The starting design was an antibody Fv that lay across the helices of an IDEAL domain-containing protein from Bacilli, touching it with both chains.

Target sequence: MDKYYSYTDFLKAVSQQSTEHHAEKLLNEIYLDLFISRLQRMQRIEQLKLLIDTSLDQKNEQAFYSYTTELKELLETVS

Starting design: VH: QVQLQESGPGLVKPSQTLSLTCSFSGFSSSSDSVFWGWIRQPSGKGLEWLAYIFYFGLTSYNPSLKSRLTISKDTSKNQVSLKITSVTAADTAVYFCARSENFTLAYWGQGTLVTVSS VL: DIQMTQSTSSLSASVGDRVTITCRASQRILFNLAWYQQKPGKAVKLLIYYASSLQSGVPSRFSGSGSGTDYTLTISSLQQEDFATYFCQQYLSLRSTFGQGTKLEIK

This is the structural model for those sequences.
Amino acid sequence: MDKYYSYTDFLKAVSQQSTEHHAEKLLNEIYLDLFISRLQRMQRIEQLKLLIDTSLDQKNEQAFYSYTTELKELLETVS
Amino acid sequence: QVQLQESGPGLVKPSQTLSLTCSFSGFSSSSDSVFWGWIRQPSGKGLEWLAYIFYFGLTSYNPSLKSRLTISKDTSKNQVSLKITSVTAADTAVYFCARSENFTLAYWGQGTLVTVSS
Amino acid sequence: DIQMTQSTSSLSASVGDRVTITCRASQRILFNLAWYQQKPGKAVKLLIYYASSLQSGVPSRFSGSGSGTDYTLTISSLQQEDFATYFCQQYLSLRSTFGQGTKLEIK
Repeated sequence: MDKYYSYTDFLKAVSQQSTEHHAEKLLNEIYLDLFISRLQRMQRIEQLKLLIDTSLDQKNEQAFYSYTTELKELLETVS
Repeated sequence: QVQLQESGPGLVKPSQTLSLTCSFSGFSSSSDSVFWGWIRQPSGKGLEWLAYIFYFGLTSYNPSLKSRLTISKDTSKNQVSLKITSVTAADTAVYFCARSENFTLAYWGQGTLVTVSS
Repeated sequence: DIQMTQSTSSLSASVGDRVTITCRASQRILFNLAWYQQKPGKAVKLLIYYASSLQSGVPSRFSGSGSGTDYTLTISSLQQEDFATYFCQQYLSLRSTFGQGTKLEIK
């Protein structure tokens, strides 16, 4: 997993493996689910950083508190 | 500009195989992170996802129907297809196809009704 | 498997009302929640993703909130075109599930 640096690279490697071996395909389904869930969370974290910056630029206190609360919770589950 | 359209048989007899096709257009290029899904809704009931297929061909199936489902895609024709084997009256539903954005089903077709009846 | 419960199956309201629709997950879903609008014979519309982010082209009177297991969709001032069925979806993993829907009817 640590040799894959992008979502695209990971999917290509998993797709090629899963088409050739049934046992590997089942294991890759488990790893795919875990990998997609991590990508979802990491992409949202990066989105939130941008949204927080925008809320500060616009002086939008309500959005700022909402986004930072979400970010804090997502970061706690990563670690 | 973005469009998805389901095509199906309308009526299928019990024990037969239901085949559905989704034609899509208006997407400028496929992202490697894109997946398509099939979702169904029996009359007056909730939505049930059936299967997803990623751009690279990886698939995920609803485990309650997994042995009966096959999802495939033909990127040259901009089509995604679903087959359901050994259908019963419980498979009567409106069937939707959808395409993801931000890991959610951002674009849906209008749905196609399939009735399983003798 | 994660169950999604919408405790209200039908809700009556008038144009101009503020309406909230709730959705509860059987476990924490980490903001991986979407809201959809369904009208008969029409394509389903995505309204909200990641619990609170508004989909492009959706009116700003729609908003989402919540965390943990409890999430809400709010329509701040109900319009004639908002009478529809609303359902939530968790997508914490690829094995997503939907709430059973809440039908919003004219009072």

Numbering ran sequentially along each chain, not by an antibody scheme; residues marked heavy or light belonged to the binder, and all others to the target. Every structure and every effect on binding came from computation, and none was measured.

The heavy chain made mostly hydrophobic contacts. Heavy F56 and heavy L58 lay around target L11, while heavy F54 and heavy F103 met target I36. The light chain formed hydrogen bonds along target D33, S37, Q40 and R44, and its first loop reached the stretch from E70 to T77.

The first mutant combined light L30→N with light L94→I. The former leucine rested on target T77, while the latter touched I36 and hydrogen-bonded to D33 through its backbone. Predicted binding was weaker. The model could not place this mutant reliably, so its contacts were unknown, and neither substitution could be blamed alone. The starting design remained the current lead.

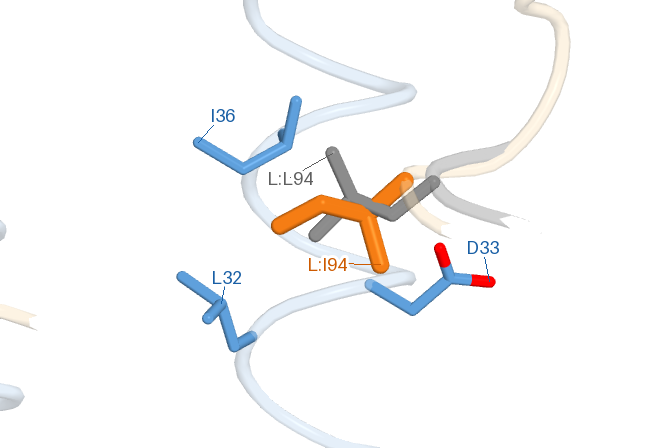
Light L94→I is shown near target L32, D33 and I36, with the old side chain gray, the new one orange and target residues blue. These views use one predicted model apiece and draw its polar contacts as dashes; some don't hold up in repeat predictions, and the text doesn't count them.

Light F31→Y added a hydroxyl to a CDR-L1 ring that lay against target E70, E73 and L74. The modelled interaction got stronger, and this mutant became the current lead. Tyrosine no longer touched L74, but it stayed against both glutamates and hydrogen-bonded to E73. A ring able to donate a hydrogen bond probably suited this acidic patch better than a purely nonpolar one.

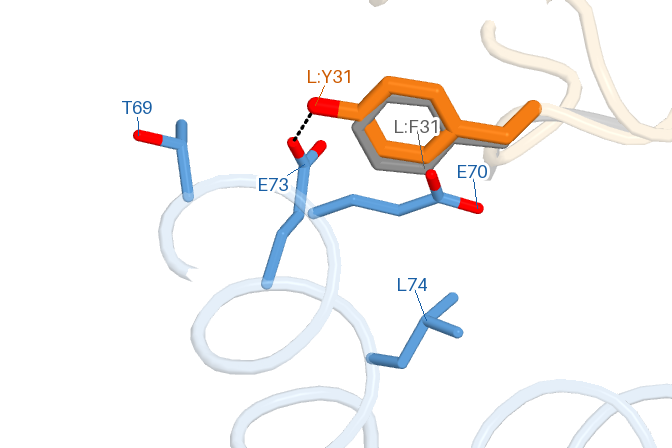
Light F31→Y is shown beside target E70, E73 and L74.

In CDR-H3, heavy F103→W enlarged a side chain nestled among target I36, L39, Q40 and Q43. This mutant was expected to be a weaker binder. Tryptophan kept those neighbors and added a hydrogen bond to Q43, but heavy D32 lost its contacts with Y7 and T8, and heavy N102 lost a hydrogen bond to Q47. Making room for the larger ring may have disturbed the surrounding interface.

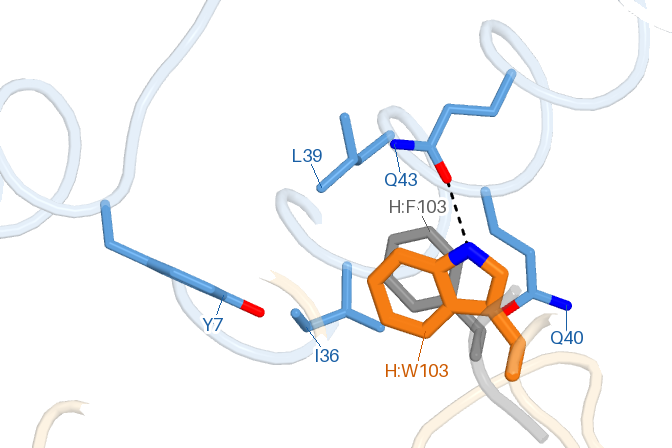
Heavy F103→W appears among target I36, L39, Q40 and Q43.

Light S53→V replaced a CDR-L2 serine that hydrogen-bonded to target R44. By the model, the mutant was far less likely to bind than the current lead. No trustworthy arrangement of the complex emerged, so any explanation was tentative. Valine offered no hydroxyl and would have put a branched, nonpolar group beside a charged arginine.

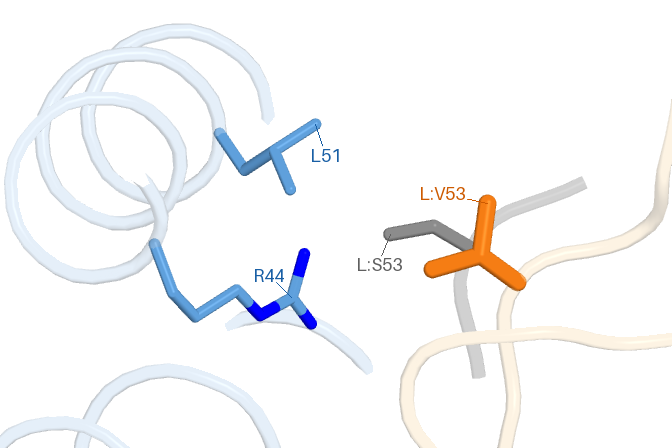
Light S53→V is drawn with target R44 and L51.

Light L94→T changed the CDR-L3 leucine whose side chain touched target I36 and whose backbone bonded to D33. Predicted binding was stronger, and the threonine joined light Y31 in the current lead. It sat against L32, D33 and I36 and made a side-chain hydrogen bond to D33. Light S93 also gained a bond to D33, although heavy D32 lost contact with Y7 and T8. A compact polar residue seemed to fit this boundary between acidic and hydrophobic surface.

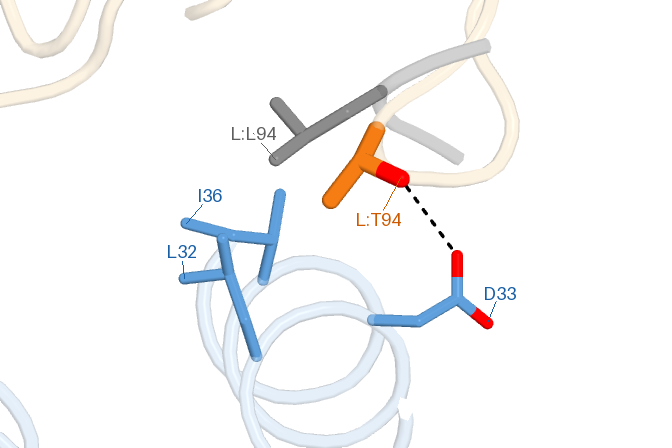
Light L94→T is shown against target L32, D33 and I36.

Heavy N102→T and light Y50→E were tried together. The asparagine hydrogen-bonded to target Q47, while the tyrosine bonded to Q43 and the backbone of Q40 and lay against R44 and Q47. The modelled interaction got much weaker. There was no dependable structure to inspect. Losing the well-connected tyrosine was a plausible cause, but the pairing left each substitution's share unresolved.

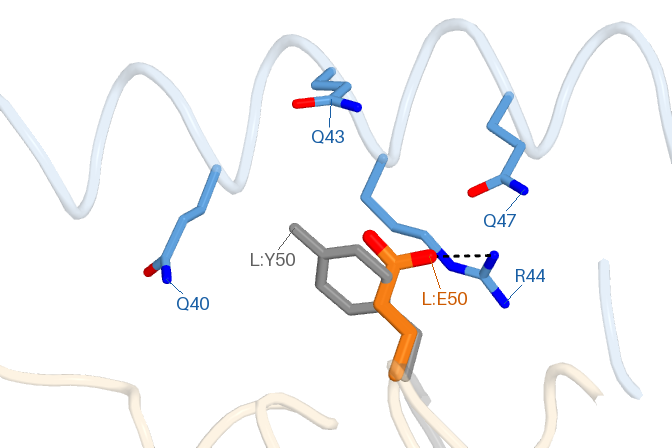
Light Y50→E appears with target Q40, Q43, R44 and Q47.

Light T94→I exchanged the threonine, which touched target L32 and I36 and bonded to D33, for a similarly branched but nonpolar residue. The result was expected to be a weaker binder. Isoleucine reached the same neighbors but bonded to D33 only through its backbone, and light S93 lost a bond to D33. New packing between light Y91 and Q40 apparently did not compensate. The comparison suggested that polarity mattered more here than branching.

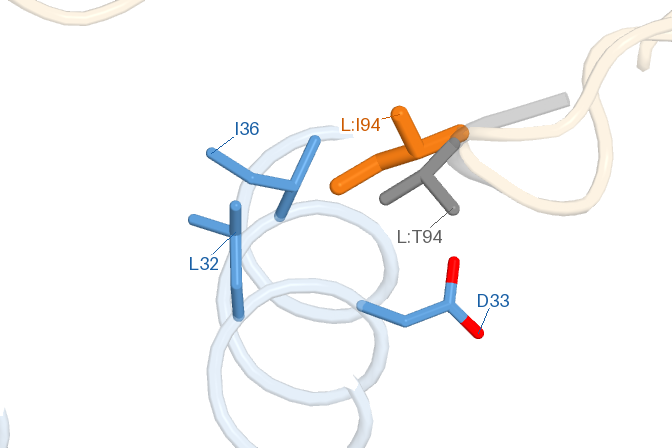
Light T94→I is drawn beside target L32, D33 and I36.

Light Y91→E altered a CDR-L3 residue that held target Q40 through a backbone hydrogen bond. Predicted binding was far weaker. Glutamate kept that bond, so the contacts did not explain the result. The tyrosine may have supported the loop's shape in a way that a flexible, charged side chain could not.

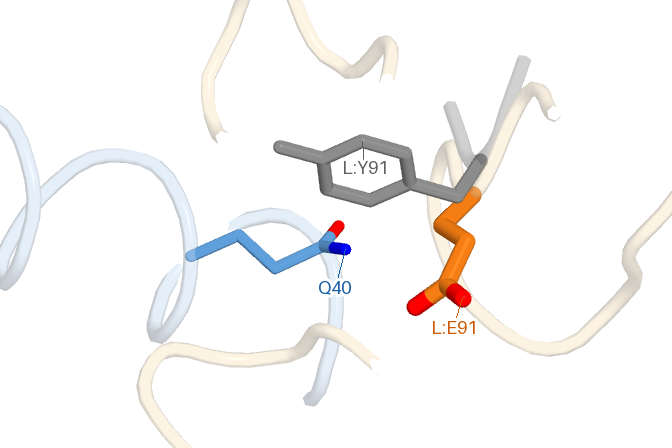
Light Y91→E is shown with target Q40.

In CDR-H2, heavy F54→L replaced a ring that pressed on target I36. This mutant was much less likely to bind, by the model. Leucine only grazed L32 and I36, and light S93 lost a hydrogen bond to D33. Hydrophobic character alone seemed insufficient, perhaps because covering I36 took the reach and broad face of the ring.

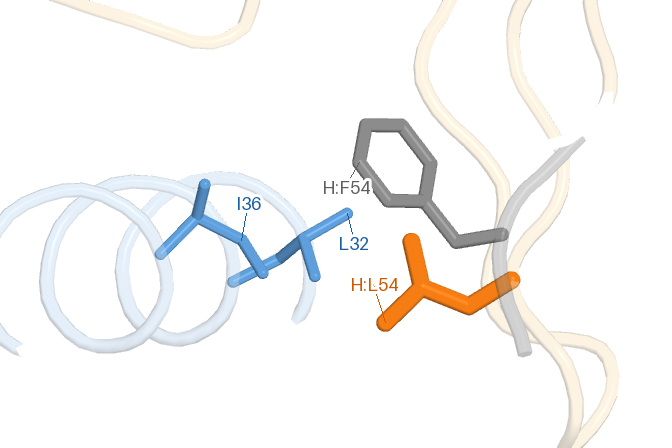
Heavy F54→L appears near target L32 and I36.

The next mutant paired heavy N102→T with light N32→Y, replacing asparagines that hydrogen-bonded to target Q47 and Q40, respectively. The modelled interaction became far weaker. Threonine touched Q43, while tyrosine lay against Q40, R41 and L74 and bonded to the R41 backbone. Light R28 gained a salt bridge to E73, but light Y50 lost its bonds to Q40 and Q43, and light S52 lost one to R44. The bulky ring may have displaced this polar network, although neither substitution was tested alone.

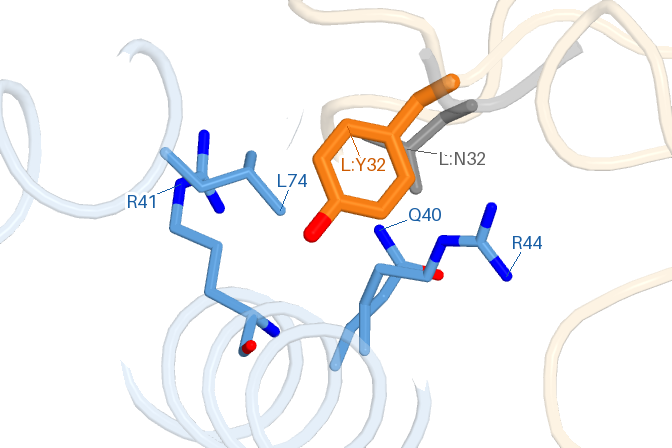
Light N32→Y is shown among target Q40, R41, R44 and L74.

Light L92→D and light S93→G changed adjacent CDR-L3 positions. In the current lead, the leucine only brushed target S37 and Q40, and the serine hydrogen-bonded to D33. This mutant was expected to be a stronger binder, and both substitutions were carried forward. Aspartate bonded to S37, and the glycine backbone bonded to Q40. Heavy F56 also regained contact with L11, and heavy K66 recovered its salt bridge to E29. A polar partner for S37 and a more flexible backbone could each have helped, so the credit belonged to the pair.

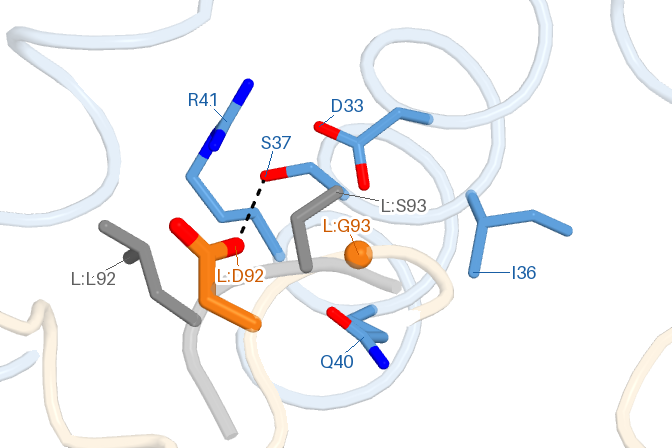
Light L92→D and light S93→G appear with target D33, S37 and Q40.

Light Y91→F removed just the hydroxyl from the tyrosine whose backbone bonded to target Q40. Against the updated lead, predicted binding was weaker. Phenylalanine touched Q40 without that bond. The bonds from light N32 to Q40 and light Y50 to Q43 also disappeared, as did the contact of heavy L58 with L11. Together with the glutamate mutant, this suggested that both ring and hydroxyl helped position the neighboring loops.

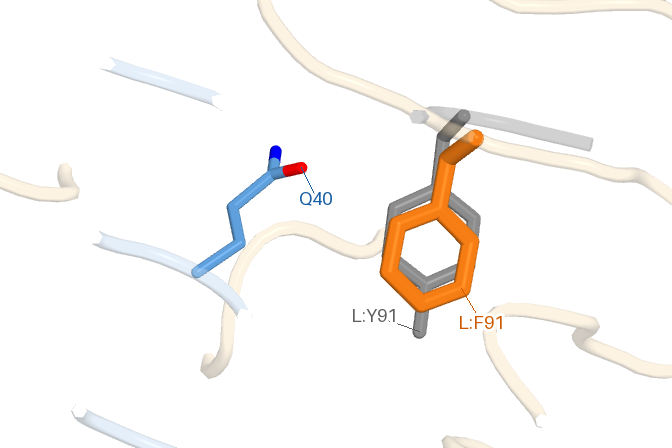
Light Y91→F is drawn next to target Q40.

Heavy D32→N neutralized a CDR-H1 residue that rested on target Y7. The modelled interaction was essentially unchanged, and the current lead stayed. Asparagine touched L39 instead, while heavy F56 lost contact with L11 and heavy N102 lost its bond to Q47. The negative charge appeared to contribute little.

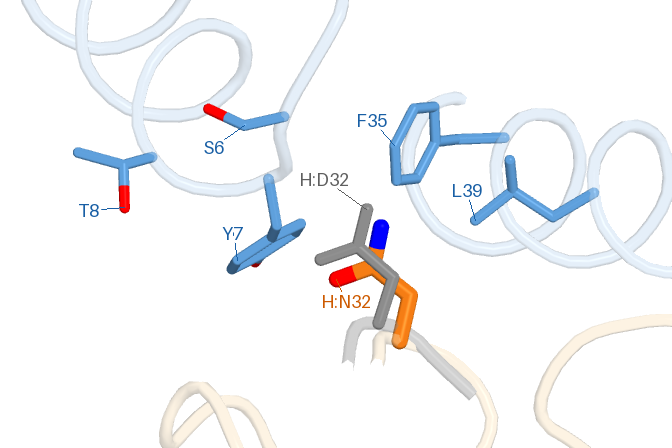
Heavy D32→N is shown near target Y7, T8 and L39.

Light Y50→D put a short acid in place of the ring spanning target Q40, Q43, R44 and Q47. By the model, this mutant was less likely to bind. Aspartate formed a salt bridge with R44, and light Y49 gained a bond to Q47. However, the original tyrosine's hydrogen bonds were gone, along with those from heavy N102 to Q47 and light N32 to Q40. Charge pairing apparently could not replace the ring's broad coverage of the helix.

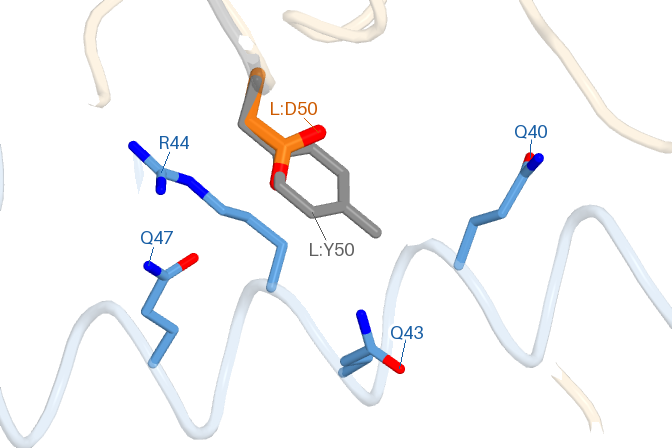
Light Y50→D appears alongside target Q40, Q43, R44 and Q47.

Heavy D32→M swapped the aspartate on target Y7 for a longer, nonpolar side chain. Predicted binding was about the same, and the substitution was not kept. Methionine reached both Y7 and L39, while heavy N102 again lost its bond to Q47. With an acid, an amide and a hydrophobic residue faring alike, the position seemed tolerant.

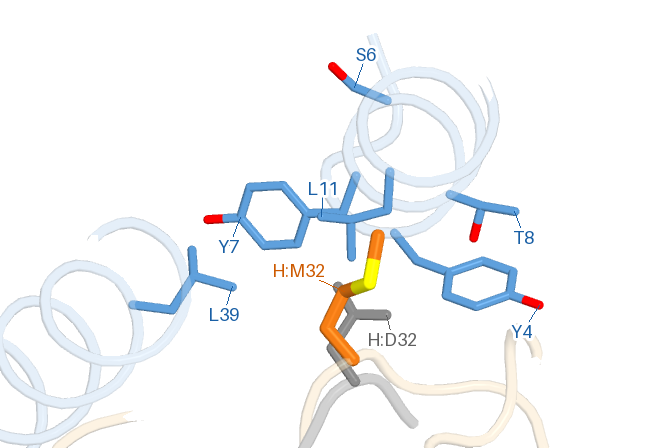
Heavy D32→M is drawn with target Y7, T8, L11 and L39.

Light T94→N replaced the threonine that touched target L32 and I36 and bonded to D33 through both backbone and side chain. The mutant was about as likely to bind, by the model, so threonine stayed. Asparagine lay against L32 and D33 and kept only the backbone bond. Heavy F56 gained contact with L32, while it and heavy L58 lost L11. Threonine's side-chain bond thus seemed dispensable, and a compact polar group beside D33 better explained the variants at this position.

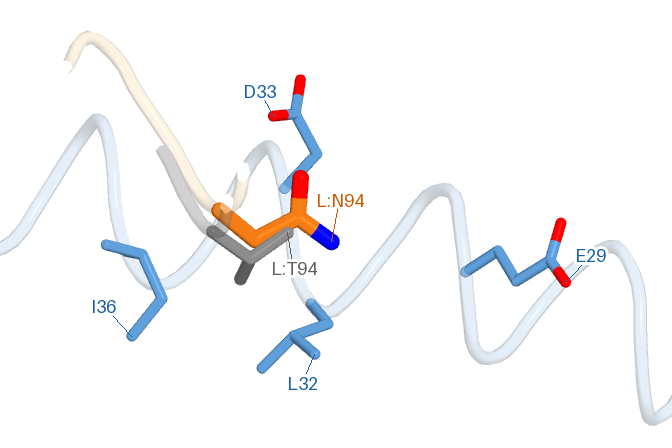
Light T94→N is shown beside target E29, L32, D33 and I36.

Light Y49→K was combined with light G93→Y. The framework tyrosine made only glancing contact with target Q47, and the glycine backbone bonded to Q40. This mutant was expected to be a much weaker binder. Its placement on the target was too uncertain to assign contacts. The new tyrosine might have crowded CDR-L3, or lysine might have destabilized the framework, but the two effects could not be separated.

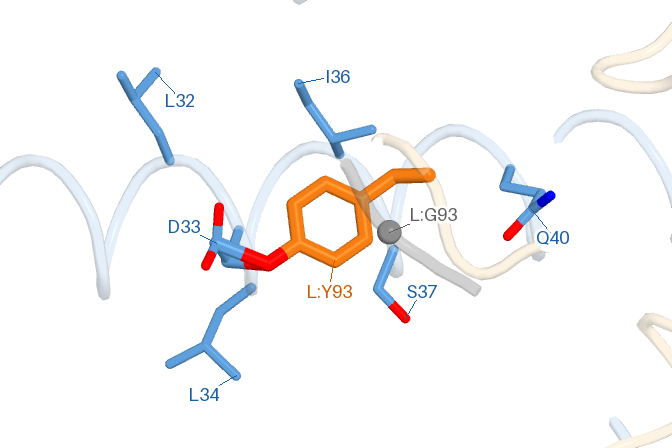
Light G93→Y appears near target D33, I36, S37 and Q40.

The best design overall carried light F31→Y, light L92→D, light S93→G and light L94→T, with the heavy chain unchanged. Its predicted binding was far stronger than that of the starting design, although confidence in its modelled interface was only moderate.

Final design: VH: QVQLQESGPGLVKPSQTLSLTCSFSGFSSSSDSVFWGWIRQPSGKGLEWLAYIFYFGLTSYNPSLKSRLTISKDTSKNQVSLKITSVTAADTAVYFCARSENFTLAYWGQGTLVTVSS VL: DIQMTQSTSSLSASVGDRVTITCRASQRILYNLAWYQQKPGKAVKLLIYYASSLQSGVPSRFSGSGSGTDYTLTISSLQQEDFATYFCQQYDGTRSTFGQGTKLEIK

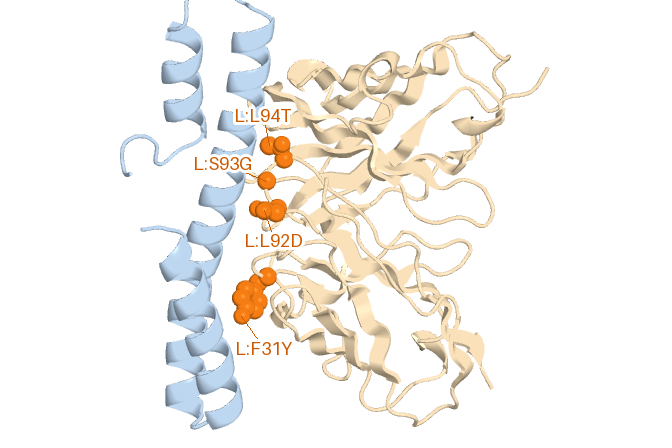
The whole final complex is shown with the target pale blue, the binder pale orange and the side chains that differ from the start as orange spheres.

The predictions favored a binder that combined aromatic packing with compact polar residues along the target helix from L32 to Q47. Phenylalanine was preferred at heavy 54 and heavy 103, around target I36. Tyrosine was preferred at light 50, across Q40 to Q47, at light 91, beside Q40, and at light 31, against the separate acidic patch of E70 and E73. Near D33 and S37, the model favored light D92 together with light G93, and threonine or asparagine at light 94. It also favored serine at light 53, facing R44, while heavy 32 accepted varied chemistry.

The predictions argued against resizing those heavy-chain phenylalanines, putting acids in place of light Y50 or light Y91, and using nonpolar side chains at light 53 or light 94. They also argued against gaining a local hydrogen bond or salt bridge at the expense of the wider network around target Q40, Q43 and Q47.